A histidine on one helix of the microsporidian ribosomal protein L7AE, surrounded by leucine and phenylalanine side chains, offered a binder both a hydrogen-bonding partner and a ring to pack against. A nanobody of 120 residues was modelled against this site.

The target sequence was: MKKIFHSDIHAIKTVDNPECIYRALKGSRALVTYNQLMKHYEDGKRDIGAVLITPKDDVLFLHLPLFCRHFGIDLYALPAGAERELSSIFNMKYVNIVSLYKDDESYKKLKSMGL

The starting nanobody was: EVQLVESGGGLVQPGGSLRLSCTTSTSSSNILRMGWYRQAPGKQRELVASIFMTGLKDYADSMKGRFTISRDNARNTVFLEMNNLTTEDTAVYYCNAIIREGRRVVEDYWGQGTQVTVSS

Predicted starting complex, target first:
């Protein structure tokens, strides 16, 4: 009737030195909101390779690690101050999540960094 | 302790239909994802369909639109409607739930399984 597995949510890879990532993101094509990512997958797309988040402690981001585990998406947490850097890179007032396409050069560079 | 109760399995002829149900003992607000998996003799357990708390659904490619997952949050129940069944659909079908146990902790729960047999 019941089988219990005690597990954490999908591993979040912490980025301690994000400057290389910020450089890789400049000029990249990306989804820059949670709603864009959700809509993308509701539309049947399955082409995101990585998600970068700023740390948050709410139920929405409890779901996001599970979502990423289910779809095989690498999940990264950026350090404090990342929102300002991301807002500058994407020329937006507030960016706290970035989703990278598997075929984008920014994703390929991110993977080559061994994170 | 969370319990998953499956029902609806049985024997059906090829081309037939079945509806599986899985009811949880916990509130739907703690359920991050529910789903159905199946295991045929000698094969690995494989995903059939899942539904996230957001309503997002995902199906294995091999189901070819024959299967539909749905949820009744008022009854903490998820359903799998299976149509145009073939002998290749014969398996034990397991309900799975990913349930929030704490702020950063989740647990996987599994039912005992319900047998689906497609035979003339």
């Amino acid at each position: 009737m019941k089988k219990i597995f005690h597990s954490d949510i999908h591993a979040i890879k912490t980025v301690d030195n994000p400057e290389c990532i910020y450089r890789a993101l400049k000029g990249s094509r990306a989804l820059v909101t949670y709603n864009q990512l959700m809509k993308h997958y509701e539309d049947g797309k399955r082409d995101i390779g990585a998600v970068l988040i700023t740390p948050k402690d709410d139920v929405l981001f409890l779901h996001l690690p599970l979502f990423c585990r289910h779809f095989g998406i690498d999940l990264y947490a950026l350090p404090a101050g990342a929102e300002r850097e991301l807002s500058s890179i994407f020329n937006m007032k507030y960016v706290n999540i970035v989703s990278l396409y598997k075929d984008d050069e920014s994703y390929k560079k991110l993977k080559s960094m061994g994170l | 302790e969370v319990q998953l109760v499956e029902s609806g399995g049985g024997l059906v002829q090829p081309g037939g239909s079945l509806r599986l149900s899985c009811t949880t003992s916990t509130s739907s607000s703690n359920i991050l994802r529910m789903g159905w998996y199946r295991q045929a003799p000698g094969k690995q357990r494989e995903l059939v369909a899942s539904i996230f708390m957001t309503g997002l659904k995902d199906y294995a490619d091999s189901m070819k639109g024959r299967f539909t997952i749905s949820r009744d949050n008022a009854r903490n129940t998820v359903f799998l409607e299976m149509n145009n069944l073939t002998t290749e659909d014969t398996a034990v079908y397991y309900c799975n739930a990913i349930i929030r146990e704490g702020r950063r902790v989740v647990e996987d729960y599994w039912g005992q399984g319900t047998q689906v047999t497609v035979s003339s």

All structures and binding outcomes here came from computation, and none was measured. Residues were numbered sequentially along each chain, without an antibody numbering scheme.

In the starting model that histidine, target H70, formed hydrogen bonds with binder R33, S50 and D58. From CDR2, F52 and L56 covered the neighbouring target rings F67 and F71. Binder L32 in CDR1 and I98 in CDR3 lay against target L66, while R100 and V106 reached target L62 and I9, respectively. Each trial made one or more replacements in the best design so far, called the parent sequence.

In the first trial, F52->W + R104->D + V106->P, the predicted interaction with the target was greatly weakened. Binder F52 had nestled among target H63, L66, F67, H70 and F71, V106 had met I9, and R104 had only grazed L62. The variant could not be placed reliably. An oversized ring or a proline-constrained CDR3 might have been responsible, but the effects could not be separated.

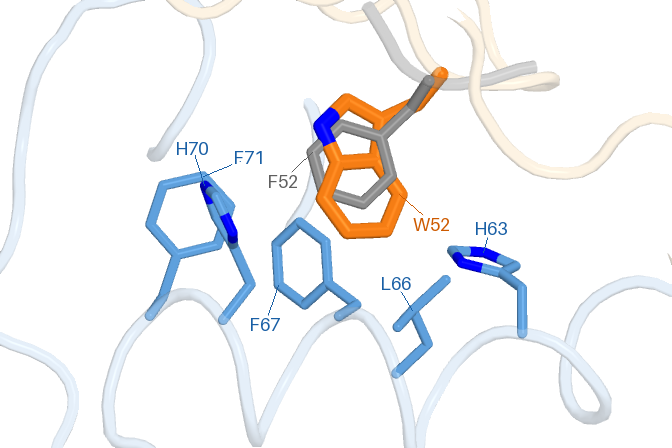
F52->W is shown with target H63, L66, F67, H70 and F71, the old side chain in gray, the new in orange and target residues in blue. In every panel, a dashed line is a polar contact in that particular model; the text counts only contacts that most of the models share.

With G102->S, the modelled binder appeared to hold the target about as tightly. The CDR3 glycine had brushed target L62, and serine found no lasting partner, suggesting that the position contributed little. The parent sequence was retained.

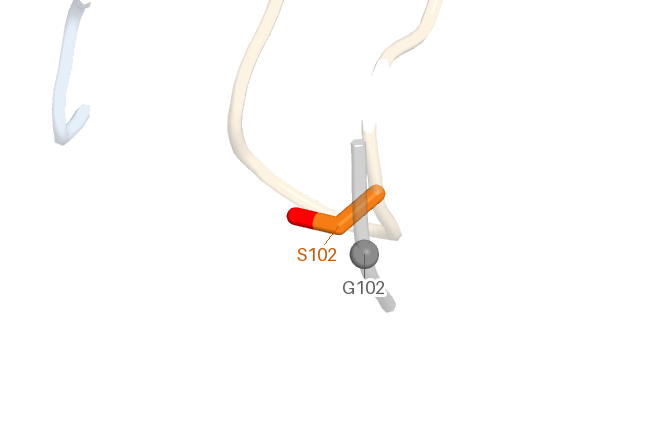
G102->S is shown with no target residue near enough to draw.

The predicted affinity of the F52->Y + K57->E + D108->L variant sank far below that of the parent sequence, and no dependable binding arrangement emerged. Binder K57 and D108 had only skimmed target R46 and S7, respectively. A hydroxyl added to the well-surrounded F52 ring might have fitted poorly, although either charge change could also have mattered.

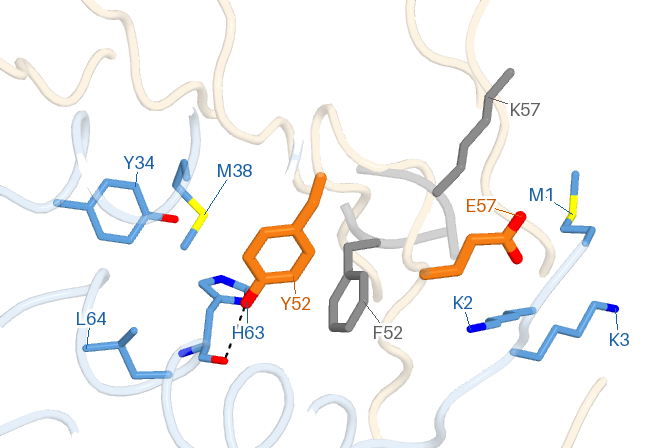
F52->Y + K57->E is shown with target residues including Y34, M38, H63 and L64.

The fourth trial made a single replacement, D58->V, and the computed outcome was a steep decline in binding. This CDR2 aspartate had formed a salt bridge with target R46, hydrogen-bonded to H70 and rested against F71. Valine could supply neither polar interaction, which probably explained why the model no longer settled on a pose.

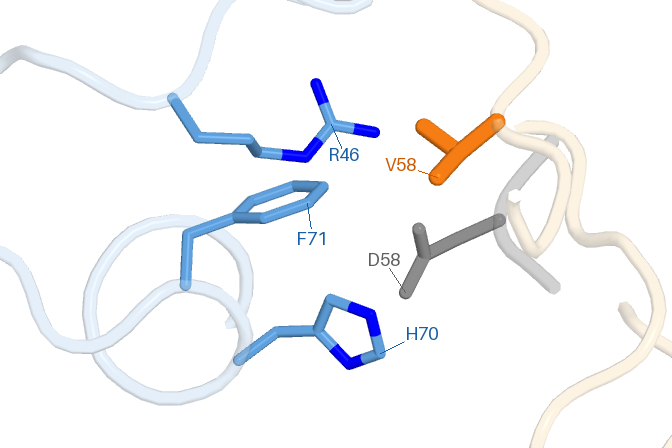
Binder D58->V is shown beside target R46, H70 and F71.

Given L32->E + F52->S + R100->W, the binder was expected to bind far worse. Binder L32 had contacted target L66, and R100 had contacted L62; the variant's contacts were uncertain. Placing a charge beside a leucine and removing the F52 ring both plausibly eroded hydrophobic packing, though the bulky tryptophan could not be excluded as a cause.

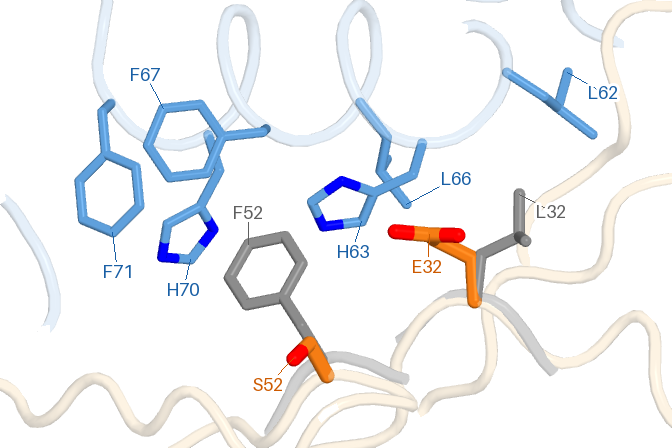
L32->E + F52->S is overlaid on the parent pose near target L62, L66, F67, H70 and F71.

In the E107->V variant, the predicted interaction was essentially preserved. The glutamate had scarcely reached target S7, whereas valine lay against K3 and F5. Binder V106 and D108 gained backbone hydrogen bonds to target H6 and I4, respectively, and Y109 met K3. This strand-like pairing with the target's N-terminal segment brought no clear benefit, for reasons the contacts did not reveal, and the replacement was not kept.

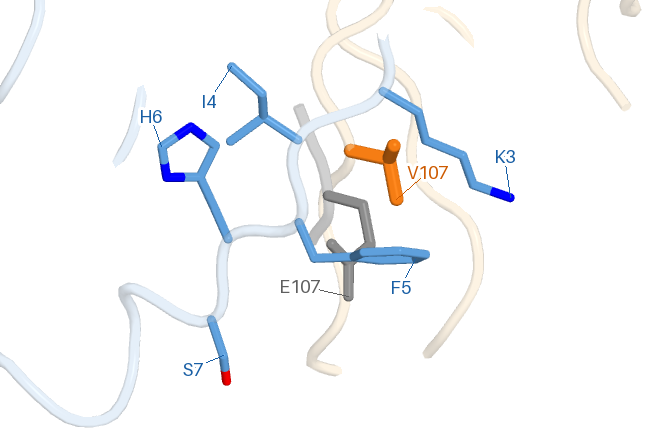
E107->V is shown along target K3, I4, F5, H6 and S7.

With D108->Y, the binder appeared in the prediction to bind less tightly. The CDR3 aspartate had made only glancing contact with target S7, and the tyrosine variant had no trustworthy placement. So slight an original contact did not explain the loss.

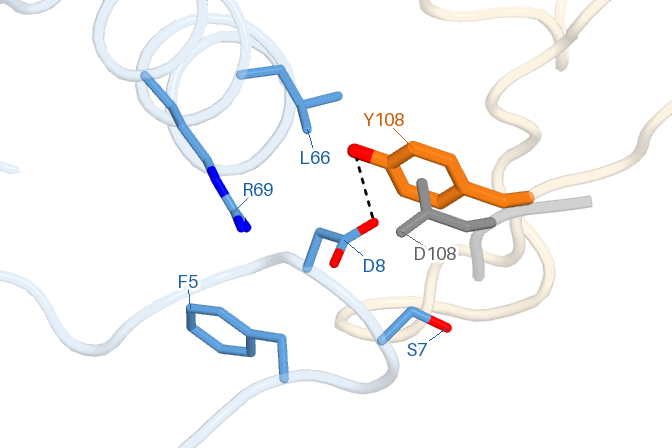
D108->Y is shown with target F5, S7, D8, L66 and R69.

The computed affinity of D58->V + E107->H + Y109->I fell far below that of the parent sequence, leaving the complex poorly defined. Binder E107 had been marginal to the interface, and Y109 had lacked a steady partner. Since D58->V alone had been very damaging, loss of its bonds to target R46 and H70 was probably sufficient.

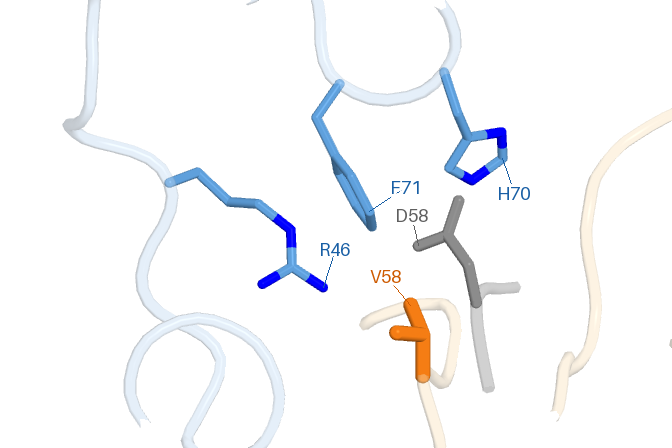
The binder's D58->V replacement is shown with target R46, H70 and F71.

The ninth trial introduced D58->G, and the predicted outcome was again a large decline, with no reliable pose. Valine might have failed through its branched shape, but glycine had no side chain to crowd target R46 or H70. Together the two results pointed to the missing carboxylate.

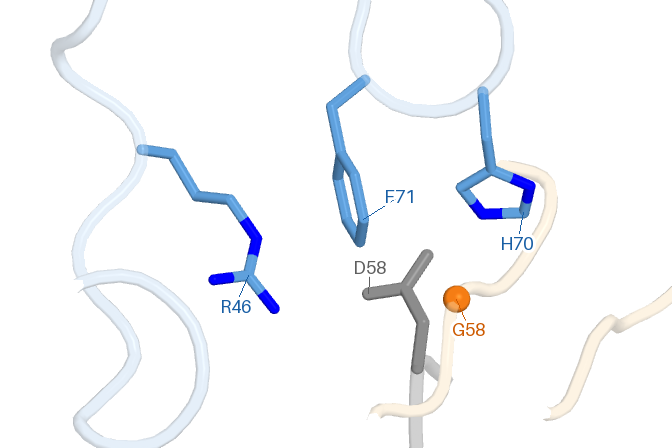
Binder D58->G is shown facing target R46, H70 and F71.

Given R33->L + I98->V + R104->Y, the binder was predicted to bind far better. R33 had hydrogen-bonded to target H70 but had also held a positive charge near target R69. Leucine gave up that bond, removed the likely repulsion and packed against L66 and H70. V98 maintained the contact with target L66. Where R104 had grazed L62, Y104 lay against target F61 and the target's own D58, hydrogen-bonding to the latter.

The pose shifted as well: binder D58 gained packing against H70, while F52 lost target L66 and T54 lost H63. Charge relief and the new aromatic contact were both credible explanations, but this trial isolated neither. The variant became the parent sequence.

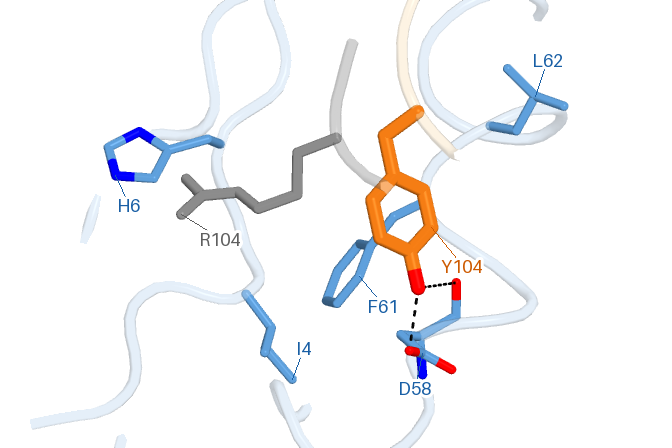
R104->Y is shown with target I4, H6, D58, F61 and L62.

In the L56->R + V98->T + R100->K variant, the computed interaction was severely weakened. Binder L56 had fitted among target Y41, E42, F67 and F71, while V98 and R100 had covered L66 and L62. No convincing pose remained. A charge in a largely aromatic pocket was a likely liability, although the polar threonine and shorter lysine might have contributed.

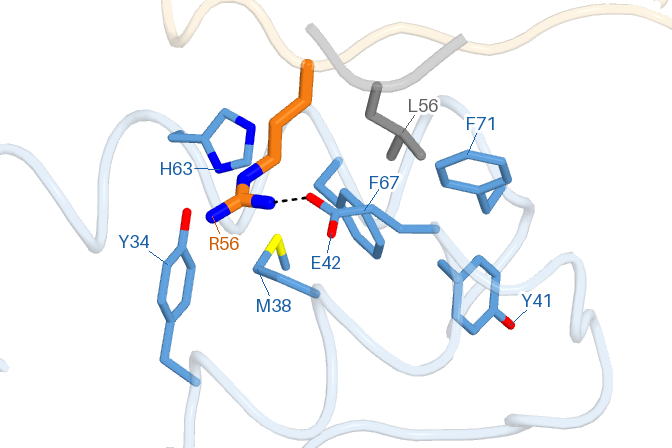
L56->R is shown amid target residues including Y41, E42, F67 and F71.

With Y104->V, the modelled binder appeared to bind less tightly. Valine touched target I4 in place of target D58 and F61, and the nanobody moved. CDR3 gained contacts, including a salt bridge from E107 to target R69, but binder L32 lost L62, and target H70 lost its hydrogen bond with S50 and its packing with binder D58. The tyrosine, which was retained, probably helped hold the wider interface in register through its reach and hydroxyl.

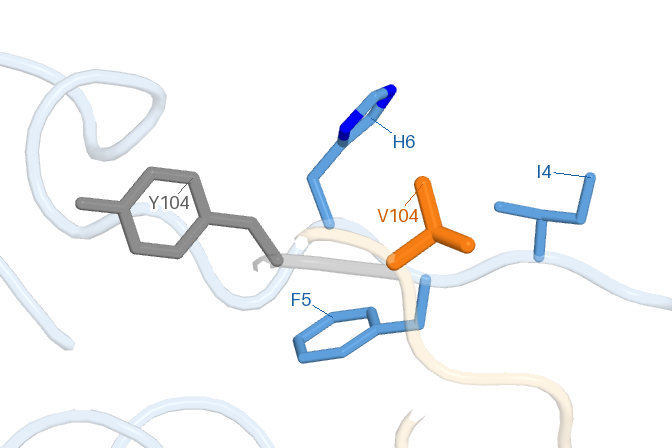
Y104->V is shown near target I4, F5 and H6, with the earlier binder superimposed on the new pose.

The predicted affinity of the binder's D58->Y variant dropped far below that of the parent sequence, and its position on the target became uncertain. Tyrosine could in principle pack against target H70 and F71, but it could not form the salt bridge to R46. Like valine and glycine, it lacked the compact negative group that this site seemed to favor.

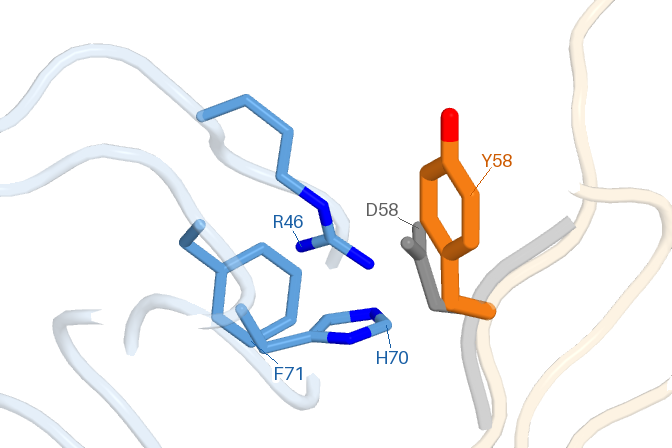
Binder D58->Y is overlaid on the parent pose beside target R46, H70 and F71.

The fourteenth trial made the replacement V106->A, and the computed outcome for binding was an improvement. Alanine still touched target I9, while binder F52 regained L66 and M53 met H63. The smaller CDR3 side chain may have let CDR2 settle more closely against the helix. This replacement was carried into the parent sequence.

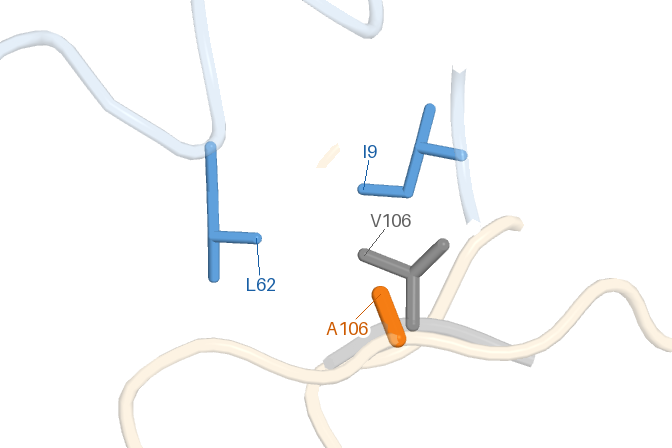
V106->A is shown beside target I9 and L62.

Given L33->I + V105->P + D108->L, the binder was expected to bind much worse. In the parent sequence, L33 rested on target L66, V105 brushed L62, and D108 now formed a salt bridge with R69. The variant could not be positioned with confidence. Lost charge pairing, altered branching and a restricted backbone were all possible causes.

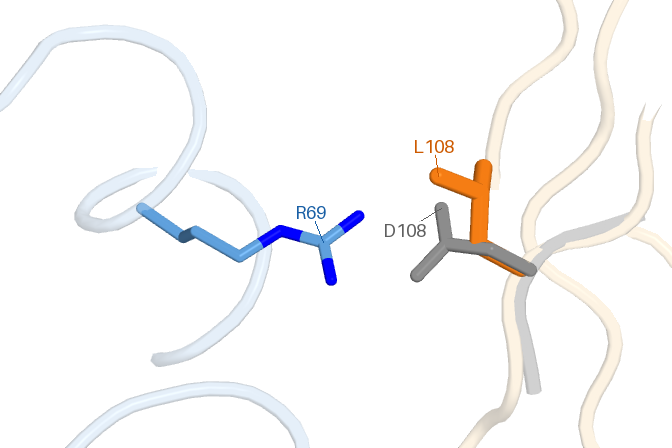
D108->L is overlaid on the parent pose next to target R69.

In the variant carrying L33->I alone, the predicted interaction was also greatly weakened. Isoleucine hardly reached target L66, binder F52 lost that same residue, and S50 lost its hydrogen bond to H70. Because the two isomers are similarly hydrophobic, shape was the probable cause: branching closer to the backbone seemed to disturb the neighbouring contacts. This replacement could have accounted for the preceding result by itself.

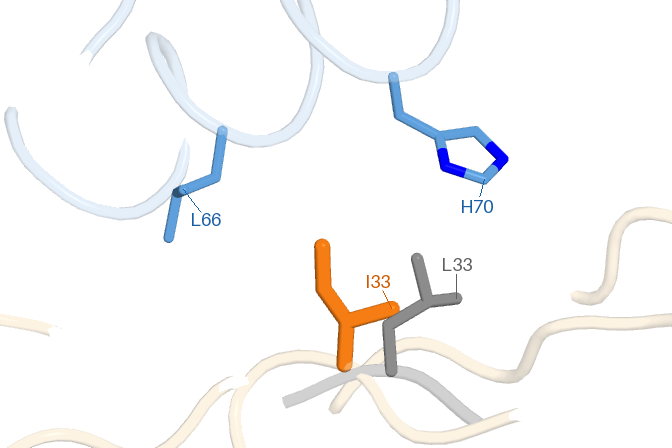
L33->I is shown with target L66 and H70.

With F52->L + D58->N + D108->Y, the binder appeared by computation to bind far less tightly. L52 kept target L66 and F67 but no longer reached H70 or F71. N58 lay against H70 and hydrogen-bonded to its backbone, without the salt bridge to R46. Y108 exchanged the R69 salt bridge for packing on target I4 and a backbone bond to K2. Nearby CDR3 residues also paired with the N-terminal segment, while A106 left I9. These gains apparently could not offset the combined losses.

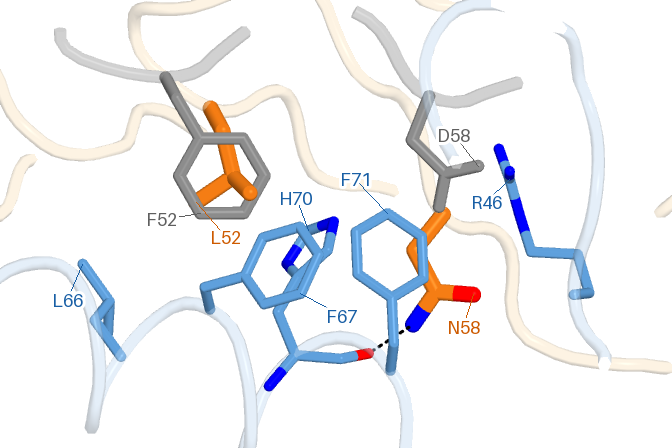
F52->L + D58->N is shown with target R46, L66, F67, H70 and F71.

The predicted affinity of the L56->N variant sank far below that of the parent sequence. Leucine had filled the space among target Y41, E42, F67 and F71, whereas asparagine merely skimmed M38 and E42 in a shifted pose. The side chains were similar in size, so the pocket probably required a nonpolar surface, consistent with the earlier trial containing L56->R.

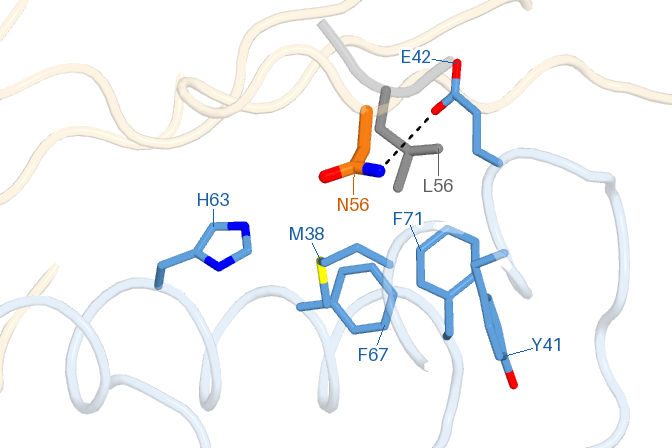
L56->N is shown with target M38, Y41, E42, H63, F67 and F71.

The best design overall came from the fourteenth trial and carried R33->L + I98->V + R104->Y + V106->A. It was predicted to bind far better than the starting nanobody, although confidence in its modelled interface was only moderate.

Its sequence was: EVQLVESGGGLVQPGGSLRLSCTTSTSSSNILLMGWYRQAPGKQRELVASIFMTGLKDYADSMKGRFTISRDNARNTVFLEMNNLTTEDTAVYYCNAVIREGRYVAEDYWGQGTQVTVSS

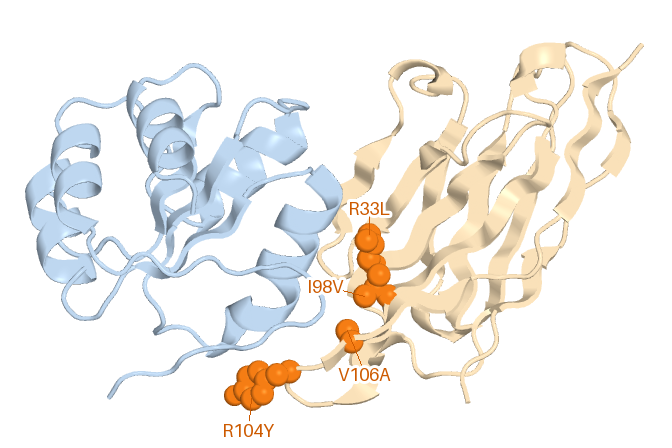
The whole final complex is shown with the target in pale blue, the binder in pale orange and side chains differing from the start as orange spheres.

Taken together, the predictions favored a binder that covered the target's hydrophobic helical face and met the charges along its edge. In CDR2, this meant phenylalanine at 52 against target L66, F67, H70 and F71, a nonpolar leucine at 56 beside Y41, and aspartate at 58 joining R46 to H70, with S50 also bonding to the histidine. In CDR1, leucine at 33 suited target L66. In CDR3, tyrosine at 104 reached target D58 and F61, a small alanine at 106 fitted beside I9, and aspartate at 108 paired with R69. Single replacements supported the preferences at 33, 56, 58, 104, 106 and 108, whereas the case for F52 rested on its contacts and on combined replacements.

The predictions disfavored removing the binder's carboxylate at 58, making 56 polar, or placing isoleucine at 33, valine at 104 or tyrosine at 108. A positive charge near target R69 was probably also best avoided. Extra contacts with the target's N-terminal segment brought no evident gain in predicted binding and did not compensate for a poorer fit around L66 and H70.